The target is the prophage CP4-57 regulatory protein (AlpA) from Neisseriaceae.

Target sequence: MQTININDLSDNAQLTIAELETSKARNRKGITRLSASQIMKLEAQGLFPKSRKITGTRAKFYVAGEIKAWLAEQAKGAAE

Starting minibinder sequence: SSSDDLNPKLVDNMADLMVSDALEEGSAEGFKAKFEEVAPDFSVKVLEEALEIMEKELKKQGVSDKLIAEFKKVVEDFIAKKKAAES

Here is the predicted structure of the unmutated complex.
């Protein structure tokens, strides 16, 4: 089972929803424990790092450094 | 919250996921499994608008009308069930 270790990525690495989501149907165990729908809703509410669009395409990505920061913020709340 | 149900960014992102799943699976059964994992989290309005986008995009990608109709039926059947459950 392949699990992405975000700490092995540079802060400028580009991640897609496929690397972030946890999905049984898609056999993905991504960087977060959130489903694609949960990520999309949080992003729409301003509570998740915003995706960036690749110019001239419909392709979208998230910046790894921003995901790392978001994860650290969630872990901080959980430790309390 | 429910206030985000018809957010254009949410519709666009859901449509992109549906298109990606449809192209990867190439069959209605495989698409259904992936779609139904996430679809309960979206409102009827978001699903209806995302369906329209998915249909247009799959046509642009050259997917046959027959296969597009099969994907569409999966989505429409779920929407109908969701509407019935919410009445």
């Amino acid at each position: 089972m392949q699990t992405i270790n975000i700490n092995d990525l540079s802060d400028n690495a580009q991640l897609t929803i496929a690397e972030l989501e946890t999905s049984k149907a898609r056999n993905r165990k991504g960087i977060t424990r959130l489903s694609a729908s949960q990520i999309m809703k949080l992003e729409a509410q301003g509570l998740f790092p915003k995706s960036r669009k690749i110019t001239g395409t419909r392709a979208k990505f998230y910046v790894a450094g921003e995901i790392k920061a978001w994860l650290a913020e969630q872990a901080k709340g959980a430790a309390e | 919250s429910s206030s985000d149900d018809l957010n254009p960014k949410l519709v666009d992102n859901m449509a992109d996921l549906m298109v990606s799943d449809a192209l990867e699976e190439g069959s209605a059964e495989g698409f259904k499994a992936k779609f139904e994992e996430v679809a309960p989290d979206f409102s009827v309005k978001v699903l209806e608008e995302a369906l329209e986008i998915m249909e247009k995009e799959l046509k642009k990608q050259g997917v046959s009308d027959k296969l597009i109709a099969e994907f569409k039926k999966v989505v429409e059947d779920f929407i109908a069930k969701k509407k019935a459950a919410e009445s």

Every structure and effect described here comes from computational prediction, and none has been measured.

What happens when Lys34Leu is made in helix 2 of the starting binder?

The mutation is predicted to be neutral, so the starting sequence remains the working design. Like the lysine, leucine rests against target Ala25 and Arg26 and hydrogen bonds to Arg26 through its backbone. Binder Val38 loses its contact with target Ser37, at no evident cost.

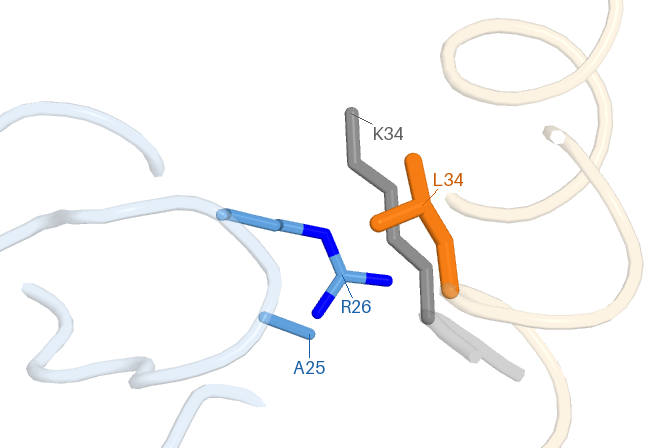
Lys34Leu beside target Ala25 and Arg26, with the old side chain in gray, the new one in orange and target residues in blue. The close-ups each come from a single predicted structure, whose polar contacts are dashed; some don't hold up in repeat predictions, and the text doesn't count them.

How does a mutant carrying Met14Gln and Glu24Gln, both in helix 1, compare?

It ranks lower. Originally, Met14 only grazes target Met40, as Glu24 does target Arg28. The mutant cannot be placed reliably on the target, and these faint contacts neither explain the decline nor show which mutation causes it.

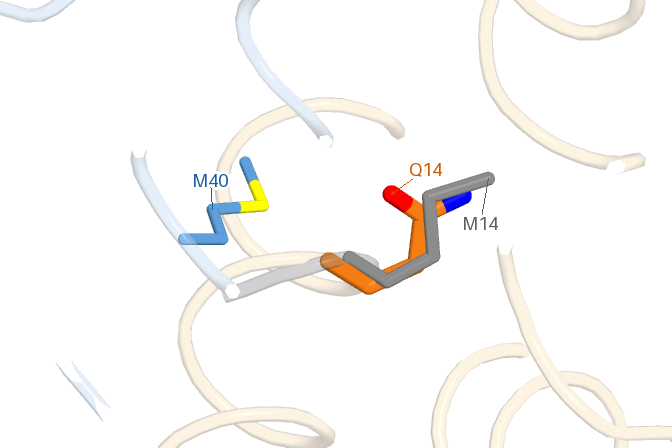
Met14Gln shown with target Met40.

Does Ser1Phe, at the binder's N-terminus, make a difference?

The ranking is essentially unchanged, and the mutation is not kept. Neither serine nor phenylalanine makes lasting contact with the target from this loop position.

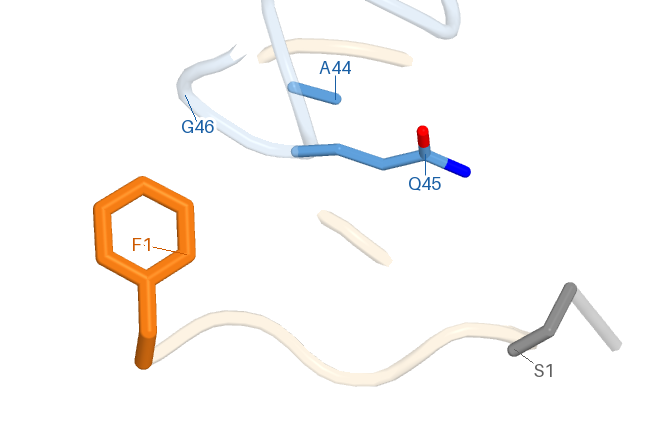
Ser1Phe with target Ala44, Gln45 and Gly46, the old binder overlaid on the new pose.

What is the effect of Glu37Tyr in helix 2?

It is computed to be unfavorable. Glu37 hydrogen bonds to target Ser23 and the backbone of Lys24 and Ala25, and forms a salt bridge with Arg26. The mutant has no dependable bound model, but a bulky, uncharged ring probably cannot reproduce this polar network.

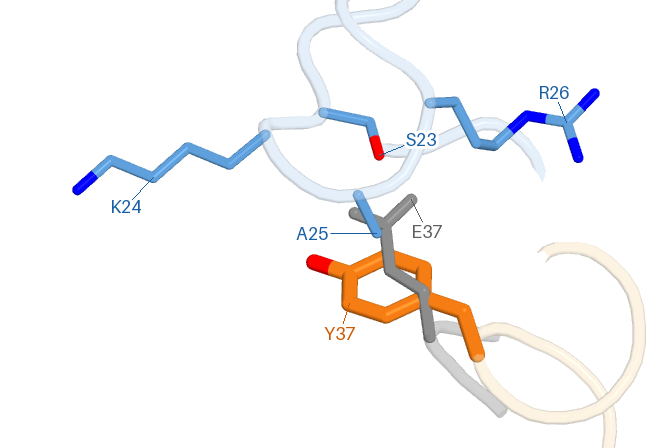
Glu37Tyr next to target Ser23, Lys24, Ala25 and Arg26.

How does the charge reversal Asp41Lys in helix 2 fare?

It is predicted to diminish binding sharply. Binder Asp41 sits against target Ser37 and hydrogen bonds to it, while its backbone bonds to target Lys41. The mutant's placement is uncertain; a long, positive side chain may both forfeit the serine bond and repel the target's lysine.

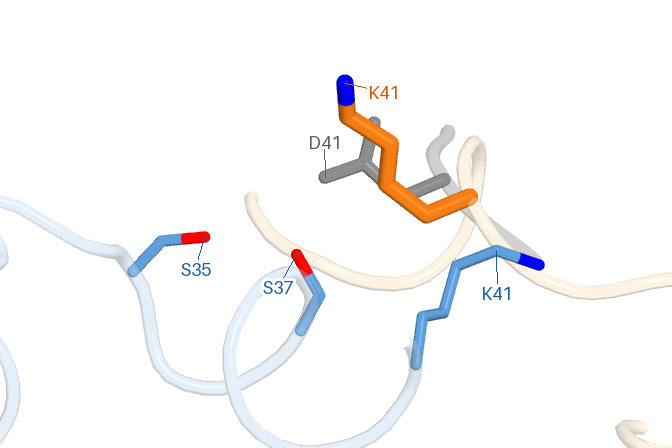
Binder Asp41Lys with target Ser35, Ser37 and Lys41.

What follows from combining Asp12Trp and Asn13Val in helix 1?

The modelled interface deteriorates severely. In the working design, Asp12 forms salt bridges with target Arg58 and Lys60, and Asn13 touches Met40 and hydrogen bonds to Lys60. No trustworthy arrangement emerges for the mutant. Removing the partners of this basic patch is a plausible cause, though the two mutations cannot be judged separately.

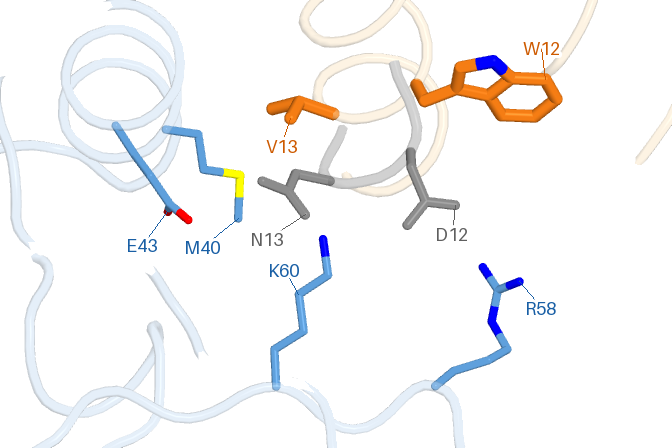
Asp12Trp and Asn13Val near target Met40, Glu43, Arg58 and Lys60.

And Asp41Glu, which lengthens the side chain while keeping its charge?

This mutant ranks lower, although the drop is smaller than with lysine. Its position on the target is also unresolved. Since both replacements lose ground, the short reach of aspartate toward target Ser37 seems to matter along with its charge.

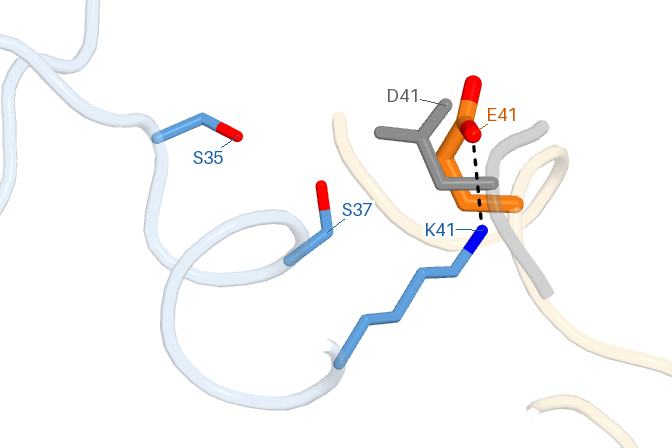
Binder Asp41Glu alongside target Ser35, Ser37 and Lys41.

What does Leu17Tyr do in helix 1?

It is predicted to boost binding and enters the working design. Leucine contacts target Arg26 and Met40, whereas tyrosine lies against Ile17, Glu21, Ala36 and Met40 and hydrogen bonds to Glu21. Binder Lys9, Met14 and Asp16 also gain contacts with target Ala44, Met40 and Arg58, respectively. The broader fit of a ring with a polar tip apparently outweighs the losses at target Arg26, which gives up its salt bridges to binder Asp21 and Glu37 and its bond to the Lys34 backbone.

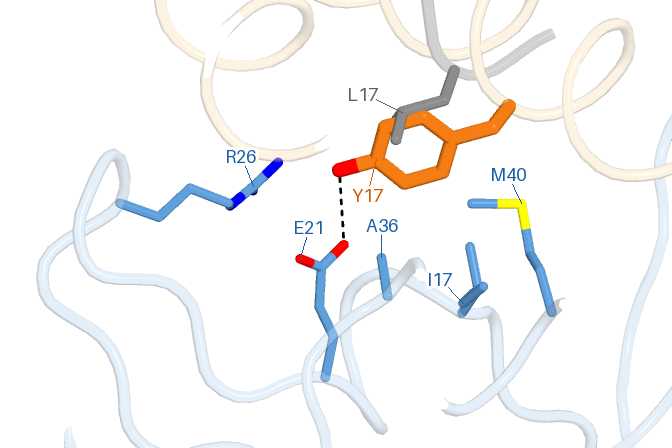
Leu17Tyr among target Ile17, Glu21, Arg26, Ala36 and Met40.

With Tyr17 in the binder, how does Lys34Leu perform?

This time it ranks higher and is carried forward. In this background, Lys34 lies close to the like charge of target Arg26 without its earlier backbone bond. Leucine nestles against Ala25 and Arg26, and binder Asp21 regains its salt bridge to that arginine. Relief of repulsion is a likely reason, and the contrast with the earlier result shows that a mutation's value can depend on its neighbors.

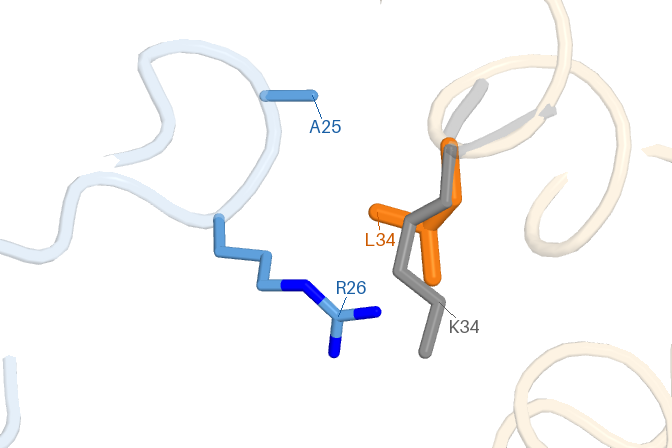
Lys34Leu shown against target Ala25 and Arg26.

What if Tyr17Val and Asp21Tyr shift the tyrosine one turn along helix 1?

The pair is predicted to be strongly deleterious. Valine still touches target Ile17 and Met40, but lacks the ring's contacts with Glu21 and Ala36 and the hydrogen bonds that Tyr17 now makes to Glu21 and Arg26. Binder Tyr21 bonds to target Glu21, replacing the aspartate's salt bridge to Arg26. The relocated ring appears unable to compensate, though either mutation could account for much of the loss.

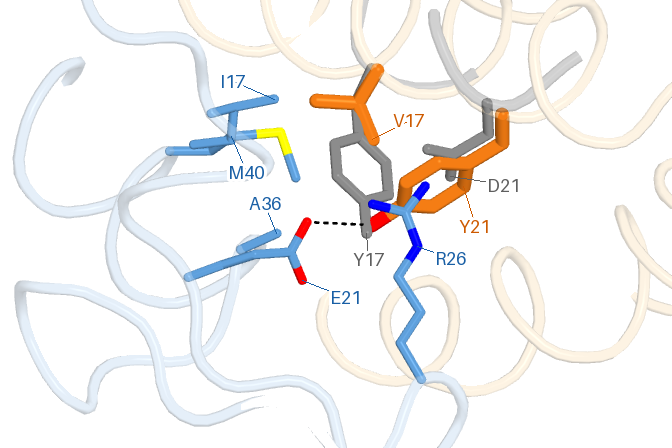
Tyr17Val and Asp21Tyr with target Ile17, Glu21, Arg26, Ala36 and Met40.

Where does Val38His, in helix 2, rank?

It falls below the working design. Valine only brushes target Ala36 and Ser37, while histidine makes fuller contact with both. The added contact does not explain the decline; perhaps a larger, polar ring is awkward to bury here.

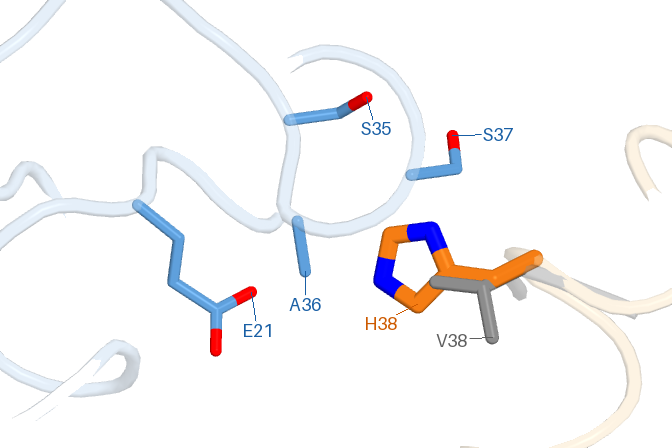
Val38His near target Glu21, Ser35, Ala36 and Ser37.

How does the interface respond to Leu34Thr?

The modelled interface deteriorates. Threonine reaches target Arg26 but no longer Ala25, and binder Tyr17 loses its contact with target Glu21 and its hydrogen bonds to Glu21 and Arg26. Although binder Glu24 gains a salt bridge to target Arg28, the smaller, polar side chain seems to unsettle the region around the tyrosine.

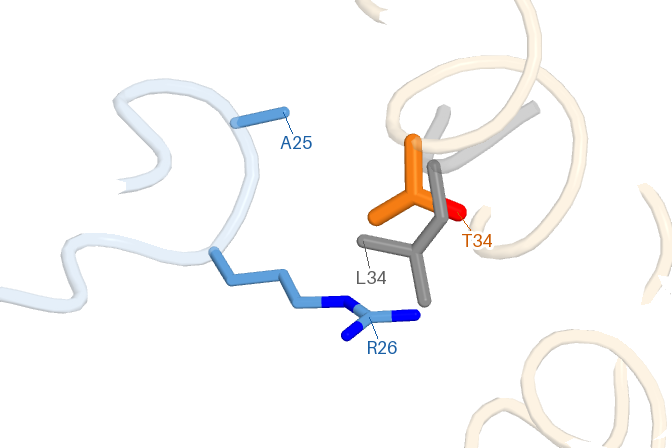
Leu34Thr beside target Ala25 and Arg26.

What about a larger side chain at that position, Leu34Phe?

It too is computed to be unfavorable. Phenylalanine keeps leucine's contacts with target Ala25 and Arg26, but binder Asp21 and Glu24 lose their salt bridges to Arg26, and Tyr17 no longer lies snugly against target Glu21. The extra bulk may disturb the position of the arginine.

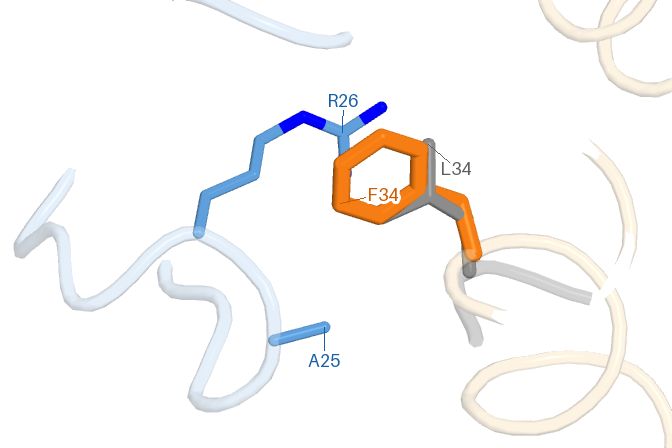
Leu34Phe with target Ala25 and Arg26.

Does Ile53Tyr, in helix 3, change the ranking?

The mutant ranks about level with the working design and is set aside. Isoleucine has only a glancing contact with target Arg58, and tyrosine finds no consistent partner, suggesting a peripheral position.

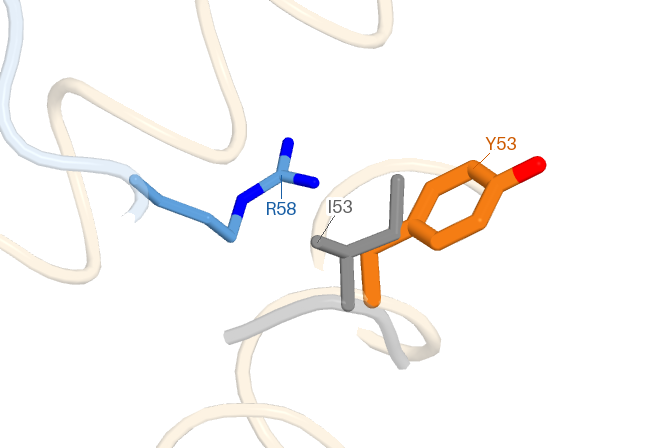
Ile53Tyr shown with target Arg58.

What comes of Asp16Thr in helix 1?

It is predicted to be neutral, and Asp16 stays. Aspartate forms salt bridges with target Arg58 and Lys60; threonine instead hydrogen bonds to Arg58 and leans against Lys60. Binder Asn7 also loses a hydrogen bond to the backbone of target Ala44. A small polar group may suffice here, perhaps because binder Asp12 still supplies a negative charge.

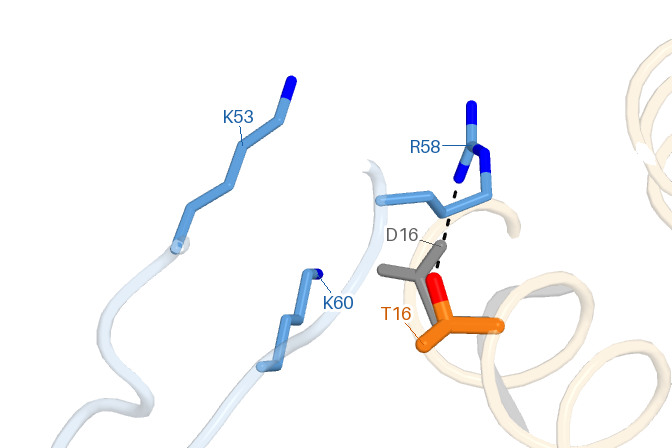
Asp16Thr near target Lys53, Arg58 and Lys60.

How do Asp16Met and Ile53Trp fare together?

They are predicted to diminish binding. Both new side chains touch target Arg58, and binder Glu57 gains a salt bridge to it, but position 16 loses its salt bridges and its contact with target Lys60. Given that threonine is tolerated, the lack of a polar partner at 16 may be responsible, although the tryptophan cannot be ruled out.

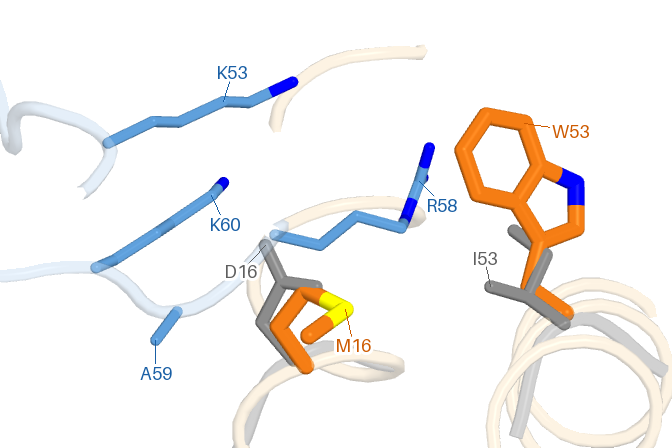
Asp16Met and Ile53Trp with target Lys53, Arg58, Ala59 and Lys60.

What is the result of pairing Lys9Glu with Asn13Leu in helix 1?

The modelled interface improves, and both mutations join the working design. Glu9 keeps the lysine's contact with target Ala44 and adds a salt bridge to Lys50, despite the like charge of nearby Glu43. Leu13 gives up the asparagine's hydrogen bond to target Lys60 but lies against Glu43 as well as Met40. Binder Asn7 loses its bond to the Ala44 backbone. The gain could come from the new charge pair, from more hydrophobic cover over Met40, or from both.

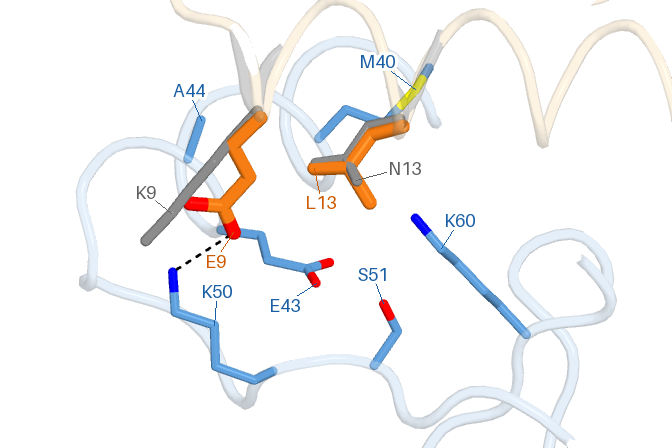
Lys9Glu and Asn13Leu among target Met40, Glu43, Ala44, Lys50 and Lys60.

How does Glu37Gln, an exchange of acid for amide, turn out?

It is predicted to be deleterious. Glutamine avoids the like charge of target Glu21 and still hydrogen bonds to Ser23 and the Ala25 backbone. However, it loses the bond to the Lys24 backbone and the close fit against Ser23 and Ala25. Together with the tyrosine result, this suggests that the target loop prefers a carboxylate, which can accept hydrogen bonds through both oxygens.

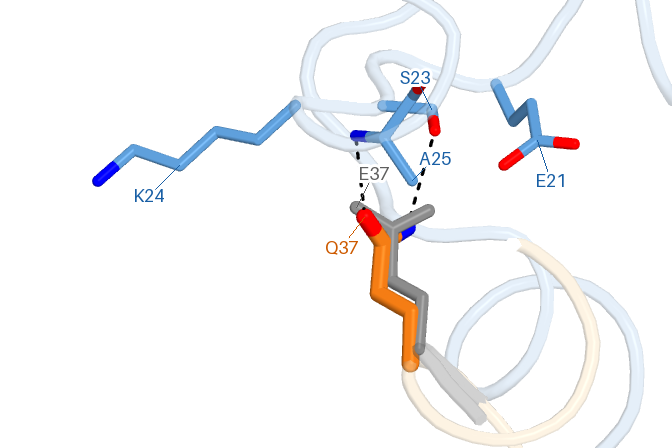
Glu37Gln next to target Glu21, Ser23, Lys24 and Ala25.

What effect does Leu10Phe have in helix 1?

The mutant ranks lower, so Leu10 is retained. Both side chains meet target Met40, Lys41 and Ala44, and the contacts alone do not account for the difference.

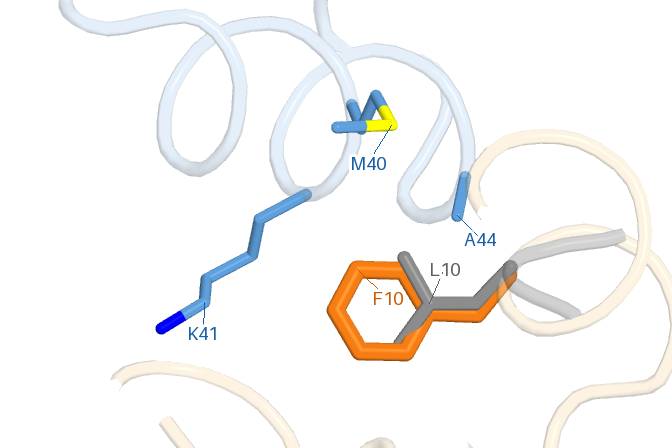
Leu10Phe beside target Met40, Lys41 and Ala44.

The best design overall carries Lys9Glu, Asn13Leu, Leu17Tyr and Lys34Leu. It ranks far higher than the starting binder, and its interface is predicted with confidence.

Final sequence: SSSDDLNPELVDLMADYMVSDALEEGSAEGFKALFEEVAPDFSVKVLEEALEIMEKELKKQGVSDKLIAEFKKVVEDFIAKKKAAES

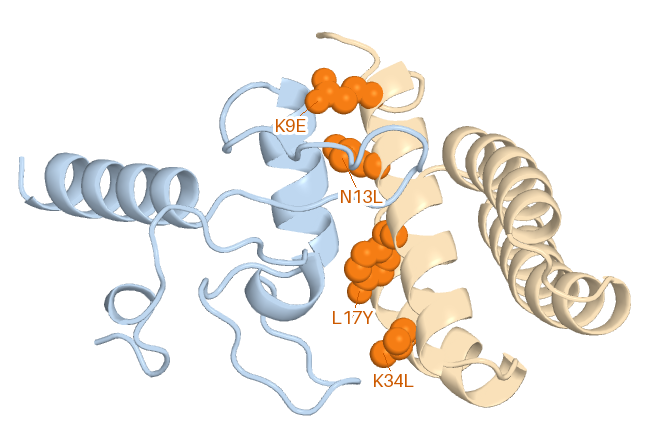
The whole final complex, with the target in pale blue, the binder in pale orange and the side chains that differ from the start as orange spheres.

The predictions favor a binder that surrounds target Met40 with hydrophobic side chains, here Leu10, Leu13, Met14, Tyr17 and Phe42. Tyrosine suits position 17, apparently because it extends to target Ile17 and Ala36 while hydrogen bonding to Glu21 and Arg26. With that tyrosine present, a medium-sized aliphatic residue, leucine, does best at binder position 34, against target Ala25 and Arg26.

Around this core, the favored design is acidic. Binder Glu37 engages the target loop from Ser23 to Ala25, and binder Asp41 bonds to target Ser37; even close chemical relatives rank lower at both positions. On the binder's first helix, Glu9 pairs with target Lys50, Asp12 and Asp16 with target Arg58 and Lys60, and Asp21 and Glu24 with target Arg26. Position 16 also tolerates threonine.

The predictions argue against a positive charge at binder position 41, threonine at 34, and aromatic rings at 10, 34, 37 or 38. Paired mutations that remove Asp12 and Asn13, or Tyr17 and Asp21, are especially costly, while aromatic residues added alone at the outlying positions 1 and 53 bring no computed gain.